Interviewer: The target is a PIN domain-containing protein from Candidatus Amesbacteria.

Target sequence: MNLVVDASVVLAVLLGEKENSKVVLTLAKAESLLSPMIIFYEVLNGLKYGVTRKRLIKEEAGEAWEKFRELGIEMIEQEGEAEAIFELACDRNISVYDAAYIVLAKKFKCQLLSLDKRLAELV

Starting nanobody sequence: QVQLQESGGGLVQAGDSLRLSCTTSGSIFRNLAMGWFRQAPGEEREFGASIGKDGSTNYADSVKGRFTISRDNAKNTVYLQMNSLKAEDTAVYYCAAGLGFSARSRGLYYYWGQGTQVTVSS

The predicted pose of the binder on its target:
Amino acid sequence: MNLVVDASVVLAVLLGEKENSKVVLTLAKAESLLSPMIIFYEVLNGLKYGVTRKRLIKEEAGEAWEKFRELGIEMIEQEGEAEAIFELACDRNISVYDAAYIVLAKKFKCQLLSLDKRLAELV
Amino acid sequence: QVQLQESGGGLVQAGDSLRLSCTTSGSIFRNLAMGWFRQAPGEEREFGASIGKDGSTNYADSVKGRFTISRDNAKNTVYLQMNSLKAEDTAVYYCAAGLGFSARSRGLYYYWGQGTQVTVSS
Repeated sequence: MNLVVDASVVLAVLLGEKENSKVVLTLAKAESLLSPMIIFYEVLNGLKYGVTRKRLIKEEAGEAWEKFRELGIEMIEQEGEAEAIFELACDRNISVYDAAYIVLAKKFKCQLLSLDKRLAELV
Repeated sequence: QVQLQESGGGLVQAGDSLRLSCTTSGSIFRNLAMGWFRQAPGEEREFGASIGKDGSTNYADSVKGRFTISRDNAKNTVYLQMNSLKAEDTAVYYCAAGLGFSARSRGLYYYWGQGTQVTVSS
């Protein structure tokens, strides 16, 4: 089964910040991990924020980035989905970035794994 | 849960070959990245070889050309064929399972065996 994952889950895995046994098993059971292209920037921003807030040093952020590249997340371009993303964002009063994840999960008829419970429920 | 059991270690002479096996409990073996890491006395555990769920492989430079990793999904088993062994290959060899494809990063391996000793004498 495919699984859409967002930056909250990915960052938690990369940084070891959560009890990972259930999350890791859920990720491992997926045939493919999918995300919108924006996850690239969201992960970088999360790592940068960690360094700026002194929760990481740059070396640790570099190691986390190496792990991200090795996770094998397929980043999906959604130019053809722009109207659906915008409409969902407006209808549910959420960011287009969050709507991108929901639209992707609906397109592939799979779950969205997110640490934001509200976001996962909109799929 | 995922449990790993290594076998096939032992004492061999330089130049010999040895095959390690690692059997995985649980039904998700075919979805896991599998790897072999090794740790010499007083050293940190280092990457040796990995094989992804898609069959892609990765090797440390120190073993490339001499070691071959393979998997048998029907037997839930990953193998490490070690040829042309050198004294420098003496270490405890750990089987590991994790996420991604043929990942090199130790931090992506969440399940570990207890290790099997390989000793290469001259």

All structures and binding outcomes here are computed, not measured.

Take G100L+S105R, numbering sequentially along each chain. In the binder's CDR3, G100 grazes target E70 and L71, while S105 hydrogen-bonds to E70 through both backbone and side chain. Should this mutant bind worse than the starting design?

Designer: Yes, it is predicted to bind far worse, with no reliable pose. Both substitutions put bulk where a small residue lies against the target, so either could cause crowding.

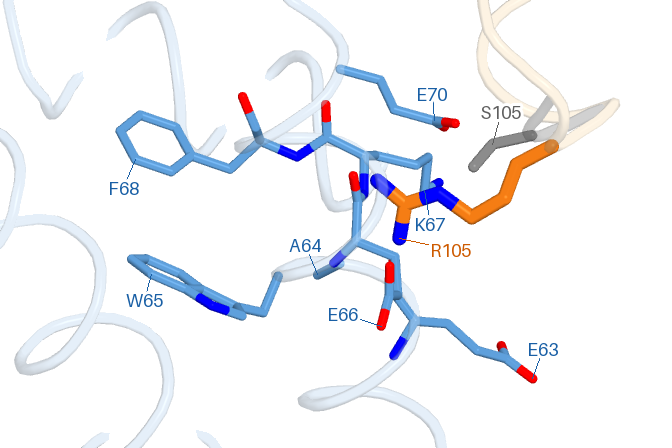
S105R overlaid on the earlier pose near target E66, K67 and E70, with the old side chain gray, the new one orange and target residues blue. These views use one predicted model apiece and draw its polar contacts as dashes; the text follows the consensus of the predictions, so the two can differ.

Interviewer: Binder S105 bonds to target E70, and L108, also in CDR3, packs against target K67, E70 and L71. How does S105K+L108E affect the favorability of binding?

Designer: The predicted favorability falls sharply, and no convincing complex forms. Glutamate would put a negative charge beside E70 in place of a hydrophobic contact, though losing the serine may matter as much.

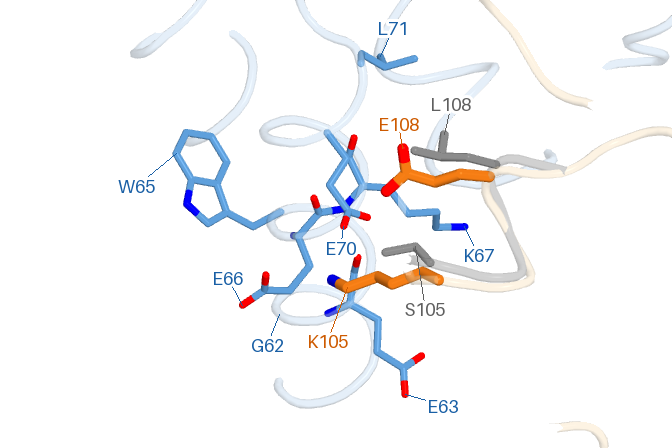
S105K+L108E overlaid on the earlier pose near target K67, E70 and L71.

Interviewer: Binder G100 only brushes the target, and Y110 in CDR3 rests on target V24. Is G100A+Y110L expected to enhance or reduce affinity?

Designer: It is expected to reduce it greatly, and the pose becomes uncertain. The loop may need glycine's flexibility, or V24 may favor a flat ring over a branched side chain.

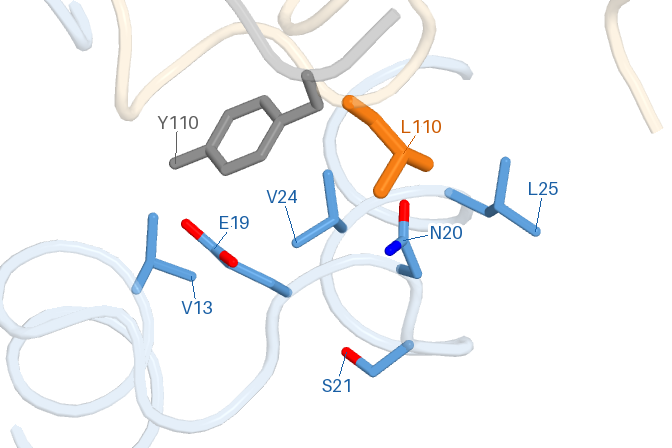
Y110L near target V13, E19 and V24.

Interviewer: Binder K53 in CDR2 hydrogen-bonds to the backbone of target A30 and E31. L99 in CDR3 packs against target L27, A28 and L71. Should K53S+L99Y bind worse?

Designer: Yes, far worse in the prediction, without a dependable pose. Serine probably cannot reach that backbone, and tyrosine may be too large for the hydrophobic patch. The starting design remains the working design.

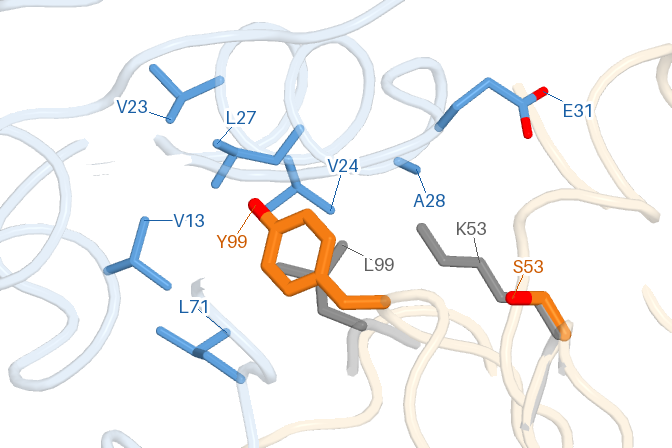
K53S+L99Y overlaid on the earlier pose near target L27, A28, E31 and L71.

Interviewer: Binder S56 in CDR2 makes no lasting target contact. What does S56R do to the favorability of binding?

Designer: It goes up in the prediction, so this becomes the working design. R56 makes no lasting contact either. Binder N31 trades its hydrogen bond to the backbone of target K29 for packing on A28 and K29, but the contacts don't clearly explain the gain.

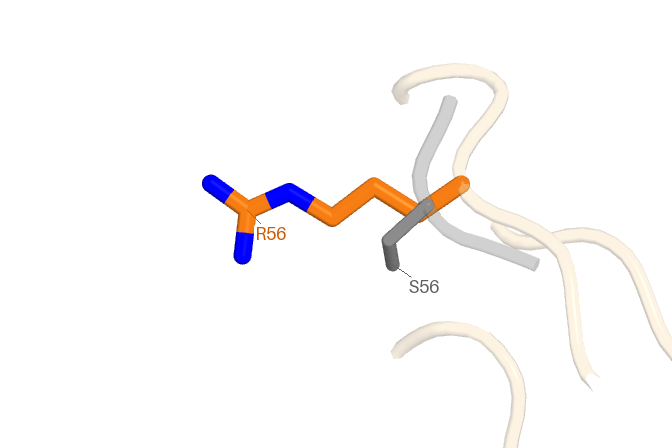
S56R, with no target residue close enough to be drawn.

Interviewer: In this working design, binder Y110 touches target E19 and V24. Is Y110F expected to enhance or reduce affinity?

Designer: It is expected to do neither, so the working design stays. F110 keeps V24 and loses E19, which suggests that the hydroxyl adds little.

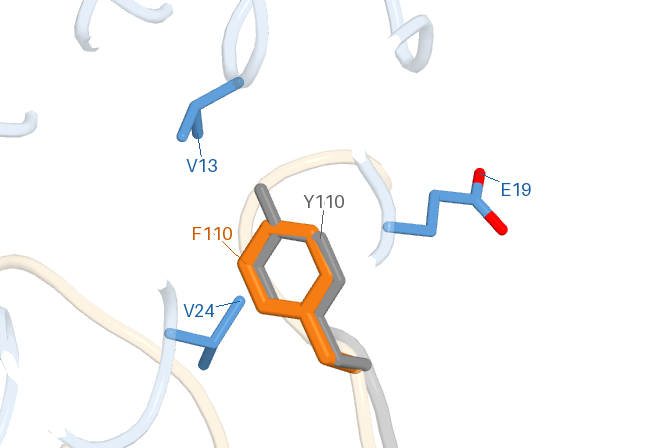
Y110F near target V13, E19 and V24.

Interviewer: Binder L99 now sits against target V24, L27, A28 and L71, and Y111 in CDR3 also touches V24. Should L99F+Y111R bind worse than the working design?

Designer: Yes, predicted binding is far worse, with no settled pose. This is another ring at 99, possibly too bulky, but arginine also brings charge next to the nonpolar V24, so the cause is ambiguous.

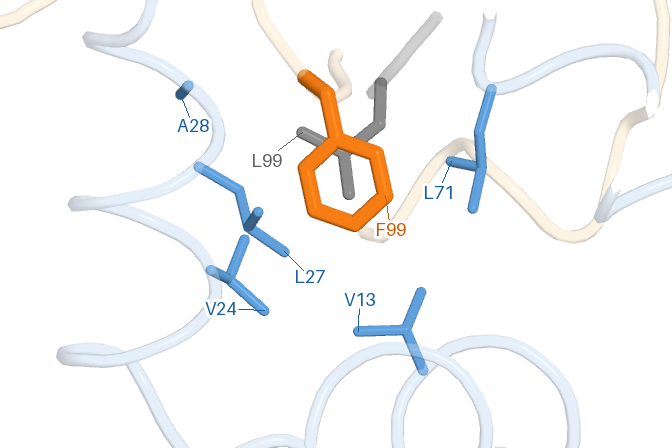
L99F near target V24, L27, A28 and L71.

Interviewer: Binder R104 in CDR3 makes a backbone hydrogen bond to target E70. How is favorability affected by R104W?

Designer: It drops steeply in the model, and the binder has no reliable placement. Tryptophan could make the same backbone bond, so its bulk may disturb the loop, or arginine's charge may help near the acidic target residues E66 and E70.

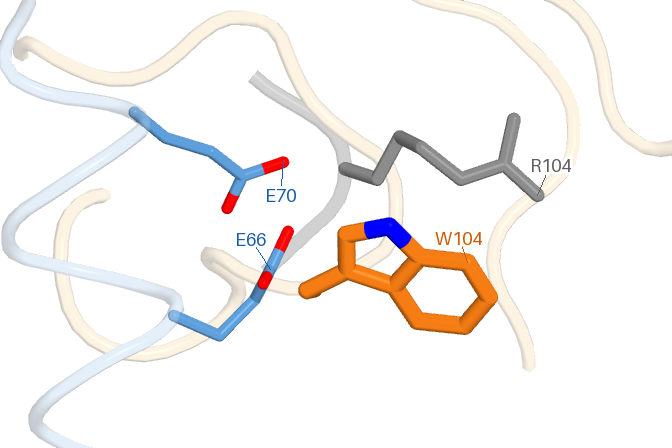
R104W overlaid on the earlier pose near target E66 and E70.

Interviewer: Binder N31 in CDR1 lies against target A28 and K29, and Y110 against E19 and V24. Would you expect N31D+Y110N to enhance or reduce affinity?

Designer: A large reduction is expected, with no trustworthy pose. Aspartate might seem to suit K29, but any benefit could be outweighed by swapping the ring on V24 for a small polar group.

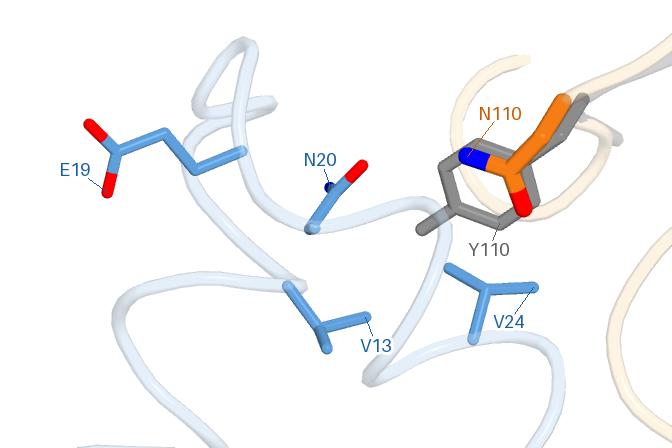
Y110N near target V13, E19 and V24.

Interviewer: Those same binder residues, with the same contacts, change in N31R+Y110K. Should that bind worse than the working design?

Designer: Yes, it is predicted to be far worse, again without a clear pose. Arginine may repel target K29, and lysine covers V24 poorly. Losing the ring at 110 is a plausible common cause, though never tested alone.

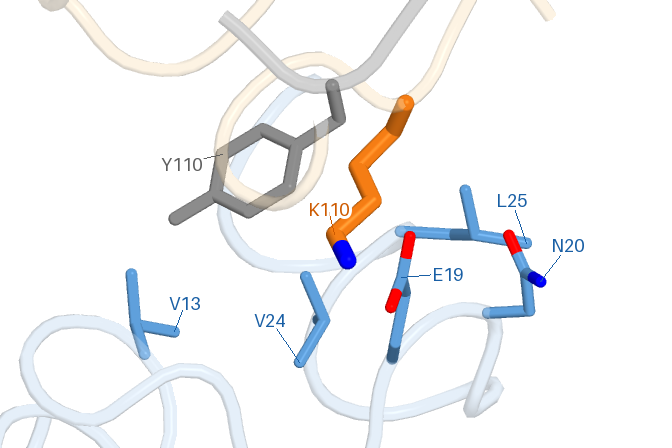
Y110K near target V13, E19 and V24.

Interviewer: Binder L32 in CDR1 just grazes target A28, while Y110 still touches E19 and V24. What happens to favorability with L32F+Y110F?

Designer: The computed favorability rises, and both substitutions join S56R in the working design. F32 packs against A28, and F110 keeps V24. Since Y110F alone is about neutral, the gain probably comes from the larger ring at 32 reaching the target helix.

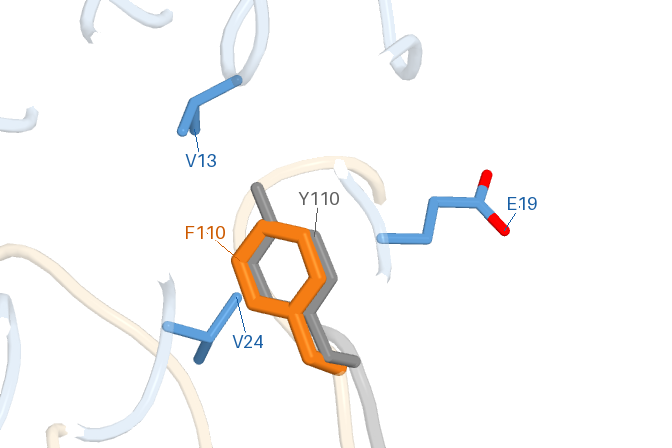
Y110F, from the L32F+Y110F mutant, near target V13, E19 and V24.

Interviewer: Binder F32 now rests on target A28, and L108 on K67, E70 and L71. Is F32Y+L108S expected to enhance or reduce affinity?

Designer: It is expected to reduce it sharply, leaving the pose unresolved. Serine gives up leucine's hydrophobic surface, and tyrosine adds a hydroxyl near a nonpolar patch. Either could be costly.

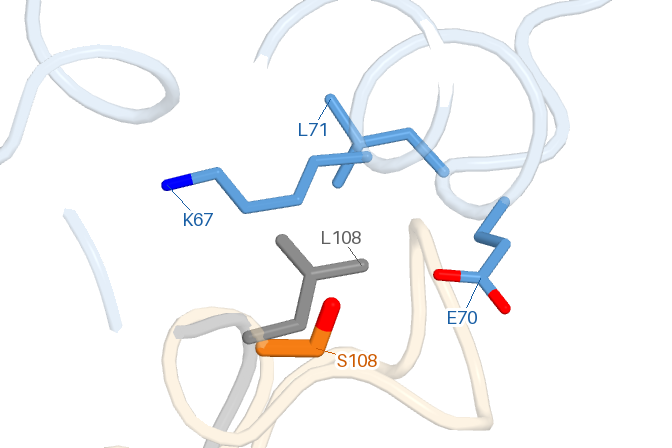
L108S overlaid on the earlier pose near target K67, E70 and L71.

Interviewer: Binder K53 hydrogen-bonds to the backbone of target A30 here. Should K53I bind worse than the working design?

Designer: Yes, far worse by prediction. I53 has no lasting target contact, and binder L99 loses its contact with target V24. Isoleucine's side chain cannot donate a hydrogen bond, so lysine's long reach and amino group probably anchor this edge.

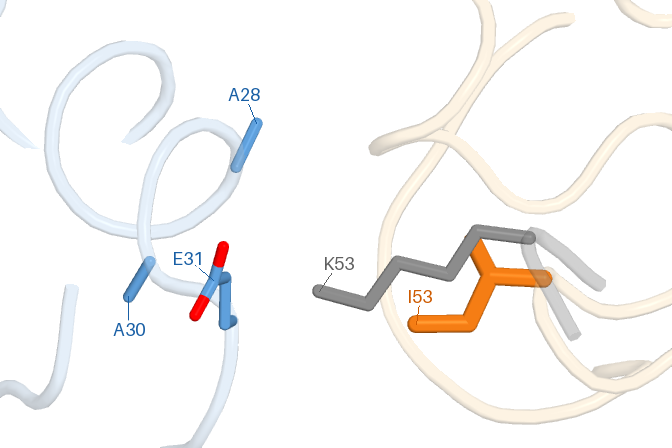
K53I near target A28, A30 and E31.

Interviewer: Binder L108 packs against target K67, E70 and L71. How does L108Y alone affect favorability?

Designer: It falls a long way in the prediction, and no credible pose emerges. This isolates position 108, where leucine's size and shape seem to fit the helix surface better than a large ring with a polar tip.

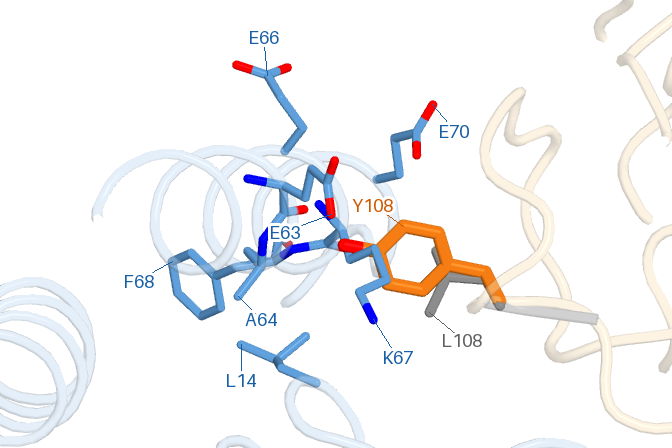
L108Y overlaid on the earlier pose near target E66, K67 and E70.

Interviewer: Now R104P+L108A changes the binder residue whose backbone bonds to target E70, along with that same leucine. Is it expected to enhance or reduce affinity?

Designer: The expected reduction is large, with no firm placement. Proline lacks a backbone NH and constrains the loop, while alanine probably leaves a gap against target K67 and L71. Their effects can't be separated.

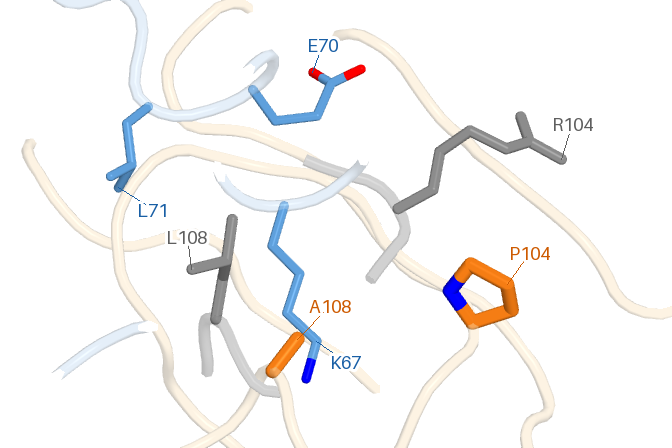
R104P+L108A near target K67, E70 and L71.

Interviewer: Binder S105 touches target K67 as well as bonding to E70. Should S105G bind worse than the working design?

Designer: Yes, it is predicted to bind far worse. G105 only skims target E70 and G72, and the loop's contacts shift. Binder A103 and R104 lose E70, and F101 moves from target G72 to L33. New contacts, from binder R106's backbone to E70 and from F110 to target V13, don't compensate. Serine's small hydroxyl side chain probably holds the loop in register.

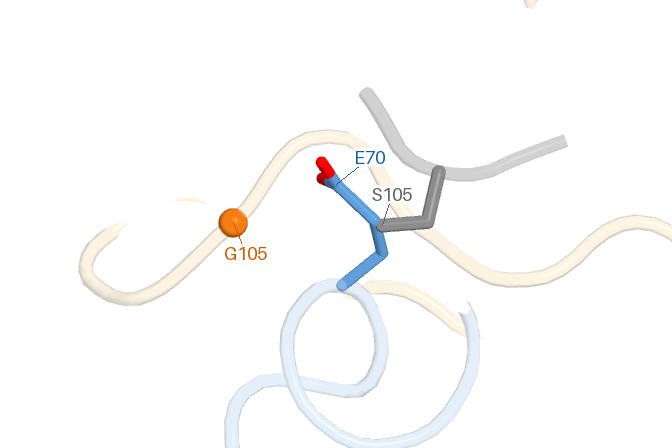
S105G near target E70, with the old binder overlaid on the new pose.

Interviewer: Binder S105 and L108 both meet target K67 and E70, and L108 also reaches L71. What does S105D+L108F do to favorability?

Designer: It goes down sharply in the model, with no dependable pose. Aspartate would face the like-charged E70, and phenylalanine may fit as poorly as tyrosine seems to at 108.

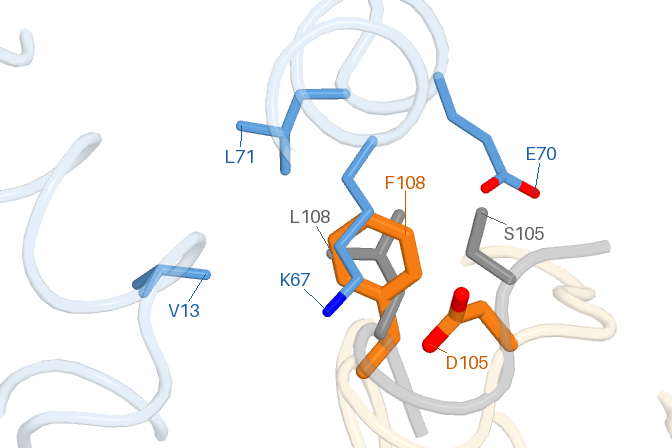
S105D+L108F near target K67, E70 and L71.

Interviewer: Binder M34 in CDR1 has no lasting target contact, and F101 in CDR3 lies against target G72. Is M34I+F101H expected to enhance or reduce affinity?

Designer: It is expected to enhance it, so both substitutions are kept. I34 stays off the target, and H101 only brushes E70. Binder F32 gains packing on target V24 and L25, while L99 loses V24. The loops may settle so that F32 fits better, but neither substitution can be credited alone.

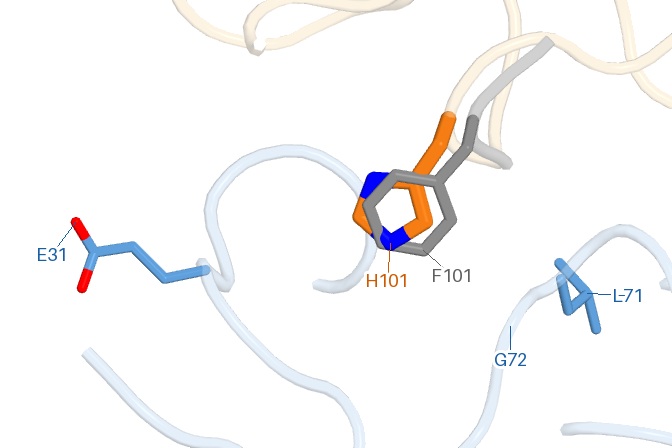
F101H near target E31, L71 and G72.

Interviewer: Which design comes out best overall?

Designer: That one, carrying L32F+M34I+S56R+F101H+Y110F. It is predicted to bind far better than the start, with a confidently modelled interface.

Final sequence: QVQLQESGGGLVQAGDSLRLSCTTSGSIFRNFAIGWFRQAPGEEREFGASIGKDGRTNYADSVKGRFTISRDNAKNTVYLQMNSLKAEDTAVYYCAAGLGHSARSRGLYFYWGQGTQVTVSS

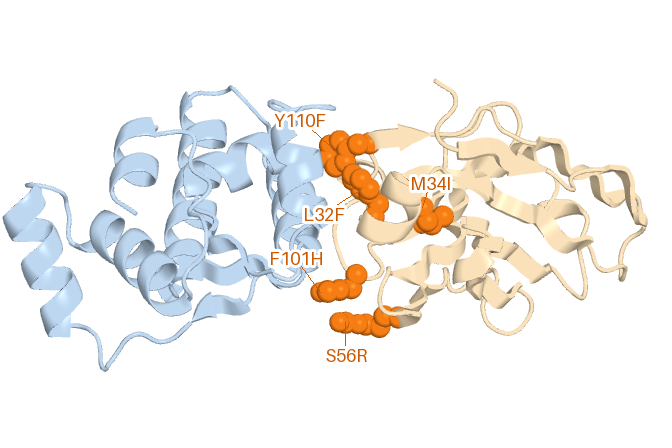
The final complex, with the target pale blue, the binder pale orange and side chains that differ from the start as orange spheres.

Interviewer: What does this target want from a binder?

Designer: The predictions favor hydrophobic cover for the target helix carrying V24, L25, L27 and A28. That comes from phenylalanine at binder position 32, leucine at 99, which also reaches target L71, and an aromatic ring at 110. At the edge, binder N31 rests on A28 and K29, and K53 hydrogen-bonds to the backbone of A28 and A30.

Around target E70, they favor keeping the binder's CDR3 arrangement: A103 packing, R104 bonding through its backbone, S105 supplying a small hydroxyl side chain, and L108 lying across K67, E70 and L71.

The clearest things to avoid are isoleucine at 53, tryptophan at 104, glycine at 105 and tyrosine at 108. Larger residues at 99 or 100, charges at 105 or 108 and nonaromatic residues at 110 also look unfavorable, though that evidence comes only from paired substitutions.